# Antibody variants against an Actinoplanes flavin reductase

The target, flavin reductase from Actinoplanes: MTDPLAAGAAHQPDPATYACLACTLPWPCTPARDYLVASTPDRVQLAMRMWDELEKVAGLDGQHPADLFDRFLRWMR

The starting antibody Fv, with VH and VL each numbered sequentially: VH: QITLKESGPTLVKPTQTLTLTCTVSGFDLSKSEIHWIRQPPGKALEWLGVIRARGKKEYNAAFMSRLTITKDNSKNQVVLTMNNMDPVDTATYYCARLDIAVVEFAYWGQGTLVTVSS VL: DIQMTQSPSSLSASVGDRVTITCKASQDISDVLAWYQQKPGKAPKLLIYDATSRYTGVPDRFSGSGYGTDFTFTISSLQPEDIATYFCQQLKYDPFTFGQGTKLEIK

The two are predicted to dock like this:
Amino acid sequence: MTDPLAAGAAHQPDPATYACLACTLPWPCTPARDYLVASTPDRVQLAMRMWDELEKVAGLDGQHPADLFDRFLRWMR
Amino acid sequence: QITLKESGPTLVKPTQTLTLTCTVSGFDLSKSEIHWIRQPPGKALEWLGVIRARGKKEYNAAFMSRLTITKDNSKNQVVLTMNNMDPVDTATYYCARLDIAVVEFAYWGQGTLVTVSS
Amino acid sequence: DIQMTQSPSSLSASVGDRVTITCKASQDISDVLAWYQQKPGKAPKLLIYDATSRYTGVPDRFSGSGYGTDFTFTISSLQPEDIATYFCQQLKYDPFTFGQGTKLEIK
Repeated sequence: MTDPLAAGAAHQPDPATYACLACTLPWPCTPARDYLVASTPDRVQLAMRMWDELEKVAGLDGQHPADLFDRFLRWMR
Repeated sequence: QITLKESGPTLVKPTQTLTLTCTVSGFDLSKSEIHWIRQPPGKALEWLGVIRARGKKEYNAAFMSRLTITKDNSKNQVVLTMNNMDPVDTATYYCARLDIAVVEFAYWGQGTLVTVSS
Repeated sequence: DIQMTQSPSSLSASVGDRVTITCKASQDISDVLAWYQQKPGKAPKLLIYDATSRYTGVPDRFSGSGYGTDFTFTISSLQPEDIATYFCQQLKYDPFTFGQGTKLEIK
């Protein structure tokens, strides 16, 4: 069974690096994105969640506005 | 209704420091980021920088040596400070906010023209 | 910095005409391209985002197309109230950059 909620639940961000704990790619990785969509059906609430996650990463070094937008926001389209 | 309004001096002499205030309403400034963008007369807009919801600032490298953005969430104010003004800095200055769903500048202040001359 | 080159720089057209403006990015920006309308003395107004999507409340005579480096903005039937300067903007790369604009006038 490939339920997006079950498959994506392990793909959580490392709070120090924001790499995915399961696959080590930058979070949100593809499984995490599927999980977020399946677990957050209201698009506005998903956008608000992703902006909050963006704020957490913006506090880390080397984070540019455009890169943050691409990583956290533009995939929701 | 979301509003932004720029205020400050309209005339500044070369070498002086410009201070502009963006006063916002209709949204929670502590949960939103505010950008500063300017438009020299007859020229393209130039992105200056952003102050994020949690206070992190990011500046266009071309301006970062002269530019400071600060905010006071309790006053609904974001402040742009630009040192060592020059006649080439003559422009209309805008504060702007992204629409969270489309990630584009949907909300702009009216703009304030700042002329830098002797 | 990504250079956004618009053409033409100005354009004269009649009411009812189809108007086309182009914007070229110096590097691939995918579809991360917006179009704005700016009337004299006013702030820019967002018309198109993601290269092709109309923002809320924008009339359907306004459209955008393109991907990568070459983008087109079209007004299908020009109206008198469409007199303005139109410009593109990219948000794919820092710093965000804008085209110099196309001034549209009615004959």

All structures and binding effects described here were predicted by computation, and none was measured.

1. The first mutant carried VH E58F in CDR-H2, where Glu58 had rested against the target's Pro65. The predicted interface after this edit was far more stable than that of the start, and the mutant became the baseline. Phe58 kept the proline contact and also reached target Ala58, Gln63 and Leu68, while elsewhere VH Arg52 and VL Asp31 formed salt bridges to target Glu55 and Arg77, respectively. An aromatic ring probably suited this largely nonpolar patch better than a carboxylate, which is costly to withdraw from water.

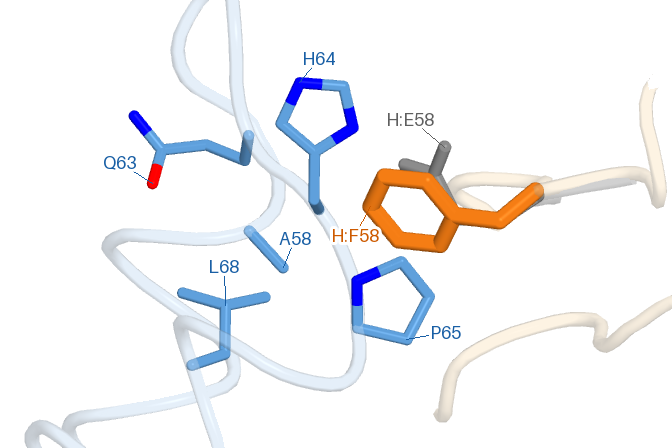
VH E58F near target Ala58, Gln63, Pro65 and Leu68, with the old side chain in gray, the new one in orange and target residues in blue. Here and below, any dashes link polar atoms that lie close in one sampled model; some don't hold up in repeat predictions, and the text doesn't count them.

2. VH R54E reversed the charge of a CDR-H2 arginine that had formed a salt bridge with target Asp52 and lain against Glu55. The modelled interaction lost a great deal of strength against the baseline, so the edit was dropped. Glu54 had no salt bridge and only grazed target Glu55. A negative charge was probably repelled by these acidic neighbours.

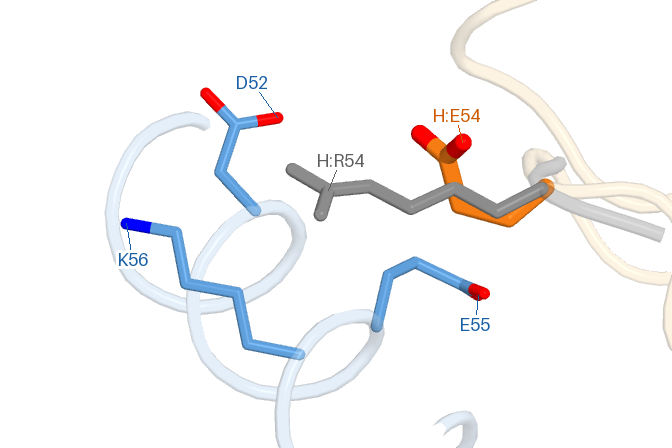
VH R54E beside target Asp52, Glu55 and Lys56.

3. VH R52F replaced another CDR-H2 arginine, which had touched target Glu55 and paired with its charge. The complex was predicted to bind more tightly than the baseline, and the edit was kept. Phe52 settled among target Trp51, Leu54, Glu55, Ala58, Leu68 and Phe69. Burying a ring between these mostly hydrophobic helical residues apparently outweighed the loss of both the salt bridge and a hydrogen bond between the VH Ile100 backbone and target Trp51.

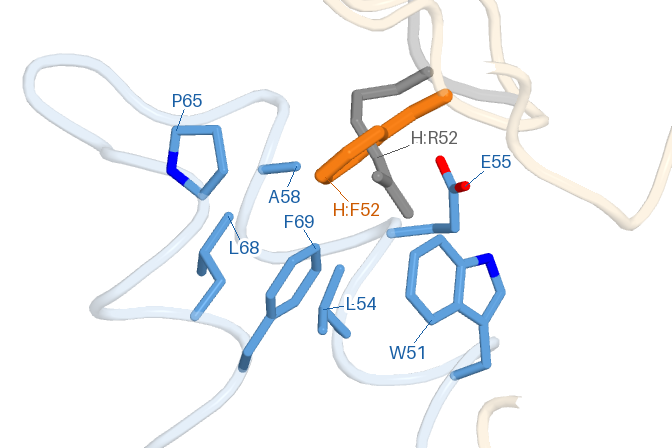
VH R52F with target Trp51, Leu54, Glu55, Ala58, Leu68 and Phe69.

4. This mutant combined VH I100Q, A101L and E104Y in CDR-H3. Ile100 had contacted target Ala47 and Trp51, Ala101 had just brushed Ala47, and Glu104 had no lasting partner on the target. Taken as a whole, the mutant was expected to bind more tightly than the baseline, and it became the new one. Gln100 lay against target Trp51 and restored the backbone hydrogen bond, Leu101 reached target Val44, and Tyr104 skimmed target Arg74, which also gained a hydrogen bond to the VH Val103 backbone. The added nonpolar contact and backbone bonds may all have helped, but no single edit could be credited.

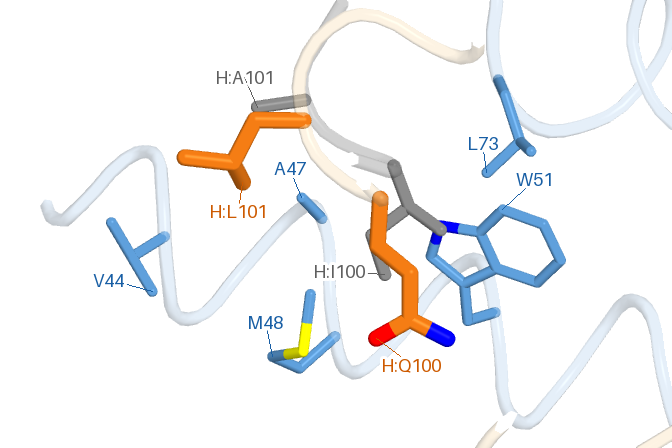
VH I100Q and A101L near target Val44, Ala47, Met48 and Trp51.

5. VH R54S shortened the arginine that bridged to target Asp52 and held Glu55 through both packing and a backbone hydrogen bond. The change left the binder's predicted affinity about the same and was not carried forward. Ser54 kept the backbone bond and added a side-chain hydrogen bond to target Glu55. Either this made up for the salt bridge, or the bridge had been worth little.

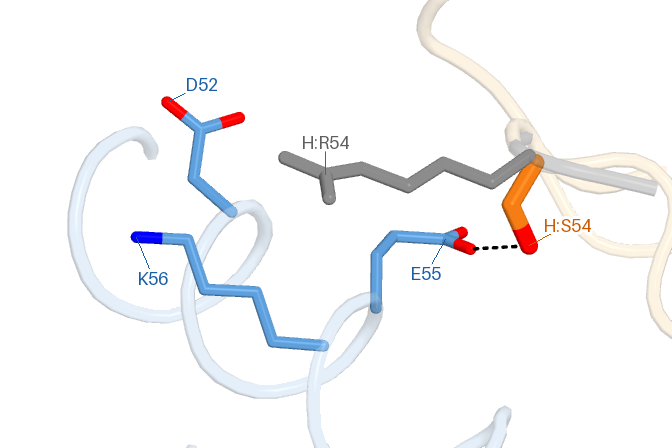
VH R54S beside target Asp52, Glu55 and Lys56.

6. VH R54A cut the same arginine, the partner of target Asp52 and Glu55, down to a methyl group. The modelled interface was about as stable as before, and the baseline stood. Ala54 retained only the backbone bond to target Glu55, while VH Phe58 regained contact with target Leu68. Since alanine cannot replace a salt bridge, the earlier penalty for glutamate more likely came from adding a negative charge than from removing a positive one.

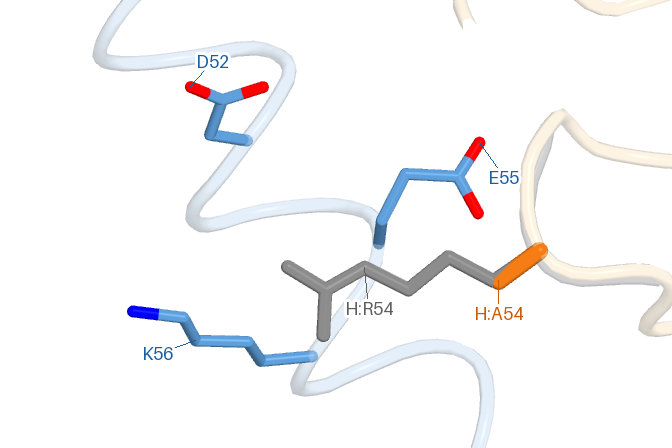
VH R54A beside target Asp52, Glu55 and Lys56.

7. VH Q100L altered the CDR-H3 glutamine that leaned on target Trp51 and bonded to it through the backbone. The computed interaction roughly kept the strength of the baseline, so glutamine stayed. Leu100 preserved both contacts and extended to target Ala47 and Met48. The extra packing brought no evident gain, suggesting that the hold on the tryptophan mattered more.

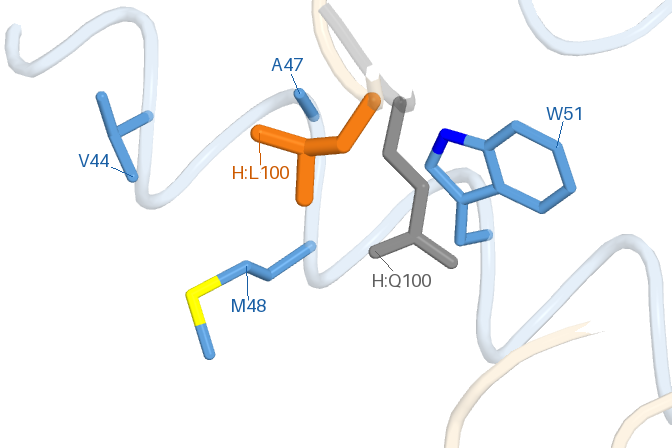
VH Q100L with target Ala47, Met48 and Trp51.

8. VH V103I enlarged a CDR-H3 valine that sat against target Phe69, Leu73 and Arg74, with its backbone bonded to the arginine. The complex was predicted to bind about as tightly as the baseline, and the edit was set aside. Ile103 kept those contacts and also touched target Trp51. One more carbon probably buried too little additional surface to matter.

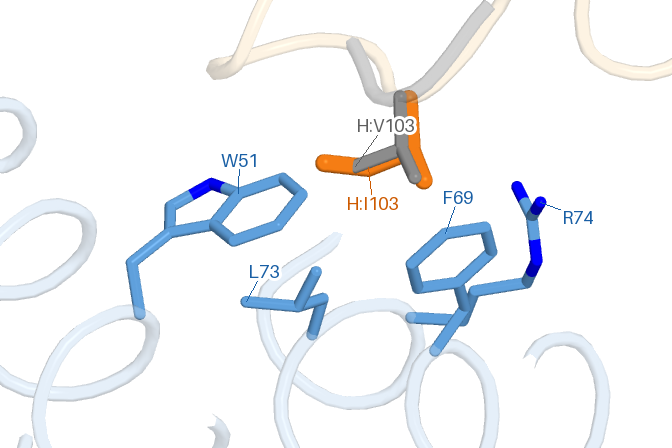
VH V103I among target Trp51, Phe69, Leu73 and Arg74.

9. VH R54L, VH L101E and VL F96G came together. Arg54 had engaged target Asp52 and Glu55, Leu101 had touched target Val44, and Phe96 in CDR-L3 had covered target Pro65, Ala66 and Phe69. Taken together, the edits were expected to leave binding about as tight as in the baseline, and none was kept. Leu54 still lay against target Glu55 with its backbone bond intact, Glu101 made only glancing contact with target Val44 and Ala47, and Gly96 had no consistent partner. The contacts did not explain why these losses cost so little.

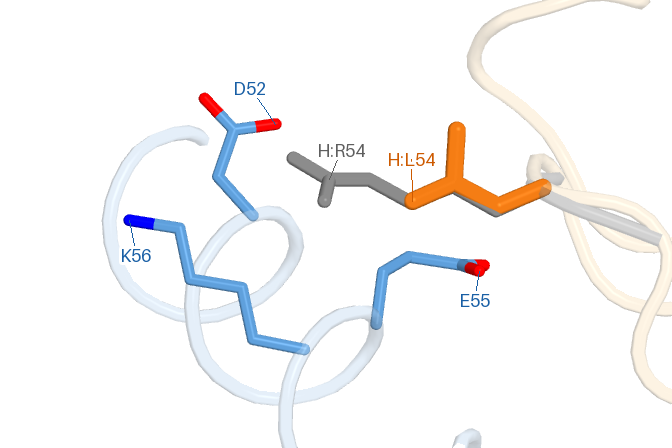
VH R54L, one of this mutant's edits, beside target Asp52, Glu55 and Lys56.

10. VL F96M exchanged the ring over target Pro65, Ala66 and Phe69 for a flexible side chain. The change did not appreciably alter the binder's computed affinity, and phenylalanine remained. Met96 made no persistent contact with the target, but the framework residue VH Trp47 now met target Pro65. Together with the glycine mutant, this suggested that the ring was dispensable, perhaps because VH Phe52 and Phe58 already covered much of that patch.

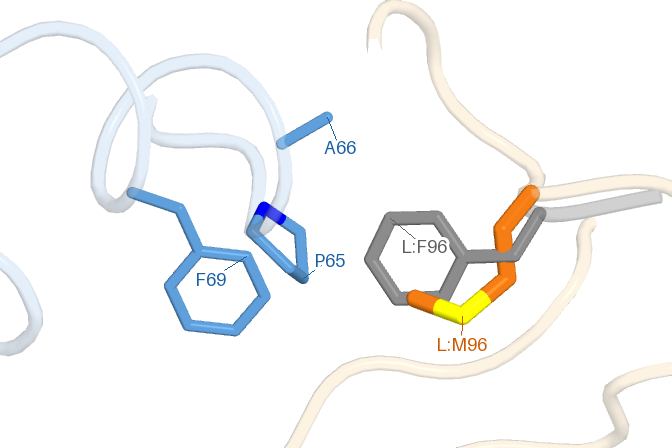
VL F96M near target Pro65, Ala66 and Phe69.

11. VL D50Y replaced the CDR-L2 aspartate that lay against target Arg77 in a salt bridge. The predicted interface was about as stable as before, leaving the baseline unchanged. Tyr50 rested on target Arg74 and Arg77, and Arg74 switched its hydrogen bond from the backbone of VH Val103 to that of VL Leu91. Aromatic packing against the arginines may have offset the lost charge pair.

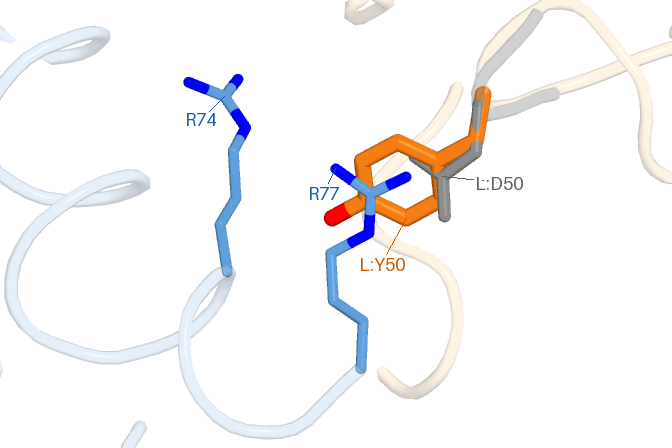
VL D50Y with target Arg74 and Arg77.

12. VH Q100Y put an aromatic ring in place of the glutamine that held target Trp51 by packing and a backbone bond. The modelled interaction lost strength against the baseline, and the edit was discarded. Tyr100 still touched the tryptophan but hydrogen-bonded to it through the side chain instead. VH Leu98 lost contact with target Trp51, and VH Phe52 and VL Asp94 lost target Pro65, although Phe52 gained Trp51 and VH Leu101 reached target Arg43. The bulky, rigid ring may have shifted the loop and unsettled the surrounding fit.

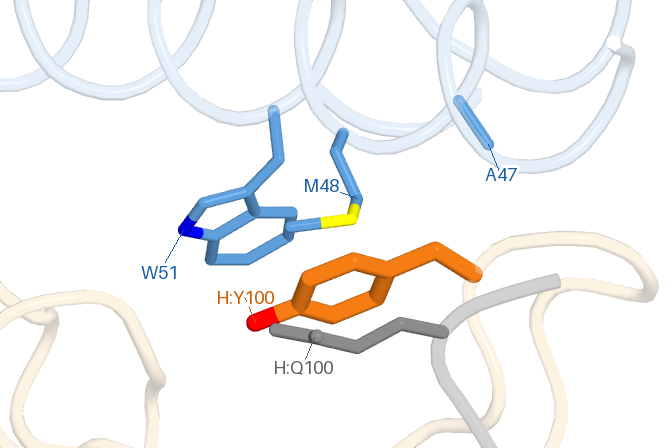
VH Q100Y with target Ala47, Met48 and Trp51.

13. VL D31N neutralized a CDR-L1 aspartate that had formed a salt bridge with target Arg77. The complex was predicted to bind about as tightly as the baseline, which was retained. Asn31 had no stable contact with the target, and VL Asp50 stopped packing against Arg77 while keeping its own salt bridge. The Asp31 bridge probably contributed little, as is common for charge pairs exposed to water.

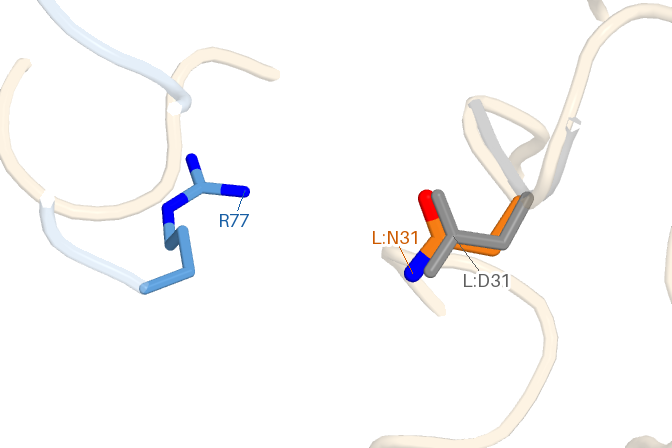
VL D31N near target Arg77.

14. VH Q100M swapped the glutamine on target Trp51 for a nonpolar residue of similar length. Taken alone, the edit was expected to give about the same binding as the baseline, and it was not adopted. Like leucine, Met100 touched target Ala47, Met48 and Trp51 and kept the backbone bond. Shape therefore seemed to count for more than polarity at this position.

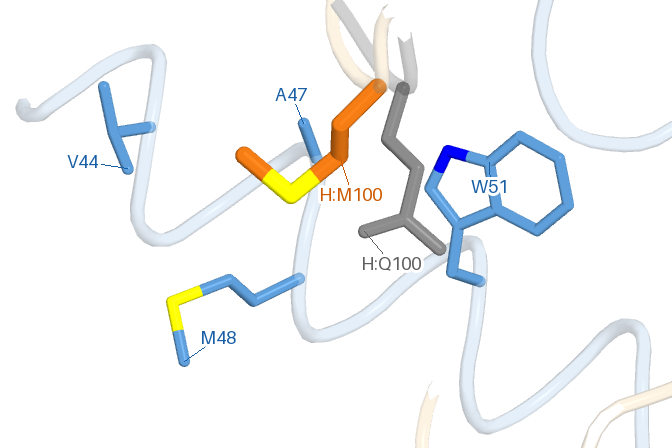
VH Q100M with target Ala47, Met48 and Trp51.

15. VL D31Y placed a tyrosine where the CDR-L1 aspartate had paired with target Arg77. The change made little difference to the binder's predicted affinity, so aspartate stayed. Tyr31 lay along target Arg77 and hydrogen-bonded to the backbone of Arg74. With aspartate, asparagine and tyrosine all faring alike, the position appeared to carry little of the interface.

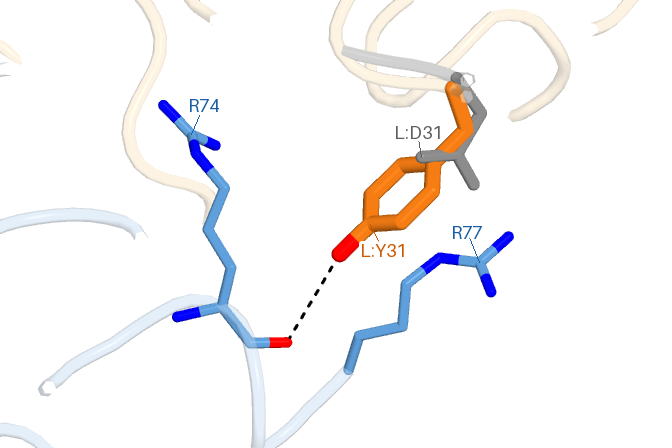
VL D31Y near target Arg74 and Arg77.

16. VH V103S introduced a small polar residue in place of the valine touching target Phe69, Leu73 and Arg74. The computed interface was about as stable as before, and valine was retained. Ser103 kept only the contact with target Leu73 and the backbone bond to Arg74, while VH His35 picked up target Phe69. Valine, isoleucine and serine all shared that backbone bond, so the loop's placement may have mattered more than its side chain here.

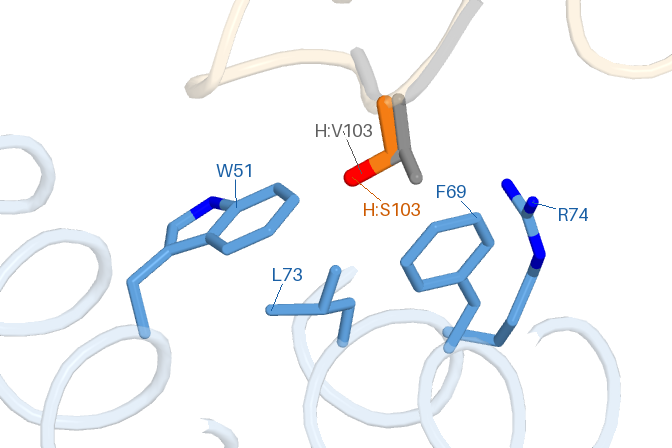
VH V103S among target Trp51, Phe69, Leu73 and Arg74.

The best design overall was mutant 4, which carried VH R52F, E58F, I100Q, A101L and E104Y with an unchanged VL. It was predicted to bind far better than the start, and its interface was modelled with confidence.

Its sequence: VH: QITLKESGPTLVKPTQTLTLTCTVSGFDLSKSEIHWIRQPPGKALEWLGVIFARGKKFYNAAFMSRLTITKDNSKNQVVLTMNNMDPVDTATYYCARLDQLVVYFAYWGQGTLVTVSS VL: DIQMTQSPSSLSASVGDRVTITCKASQDISDVLAWYQQKPGKAPKLLIYDATSRYTGVPDRFSGSGYGTDFTFTISSLQPEDIATYFCQQLKYDPFTFGQGTKLEIK

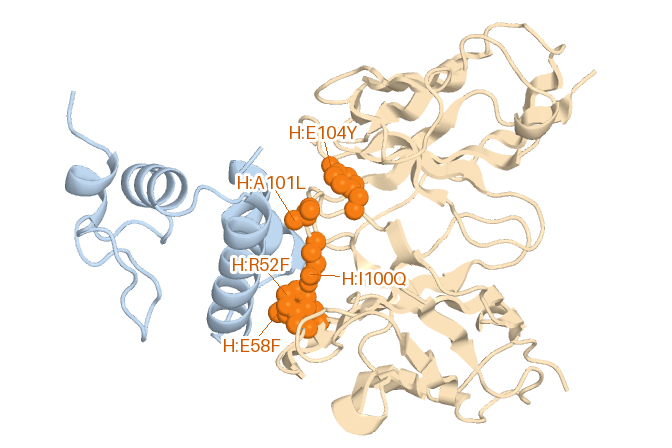
The whole final complex, with the target in pale blue, the binder in pale orange and the side chains that differ from the start as orange spheres.

Against this target, the predictions most clearly favored phenylalanine over the original charged residues at VH 52 and 58, covering the hydrophobic surface around target Leu54, Ala58, Pro65, Leu68 and Phe69. In CDR-H3 they favored Gln100, Leu101 and Tyr104 as a set, with the backbone at VH 100 and 103 bonded to target Trp51 and Arg74. A medium-sized, nonaromatic side chain suited VH 100, whether glutamine, leucine or methionine.

The predictions were more tolerant at VH 103 and VL 31, 50 and 96, and the salt bridges to target Asp52 and Arg77 could each be given up individually. VH 54 accepted arginine or any of the neutral residues tried. The choices to avoid, by prediction, were a bulky tyrosine at VH 100 and, above all, a negative charge at VH 54 facing the target's Asp52 and Glu55.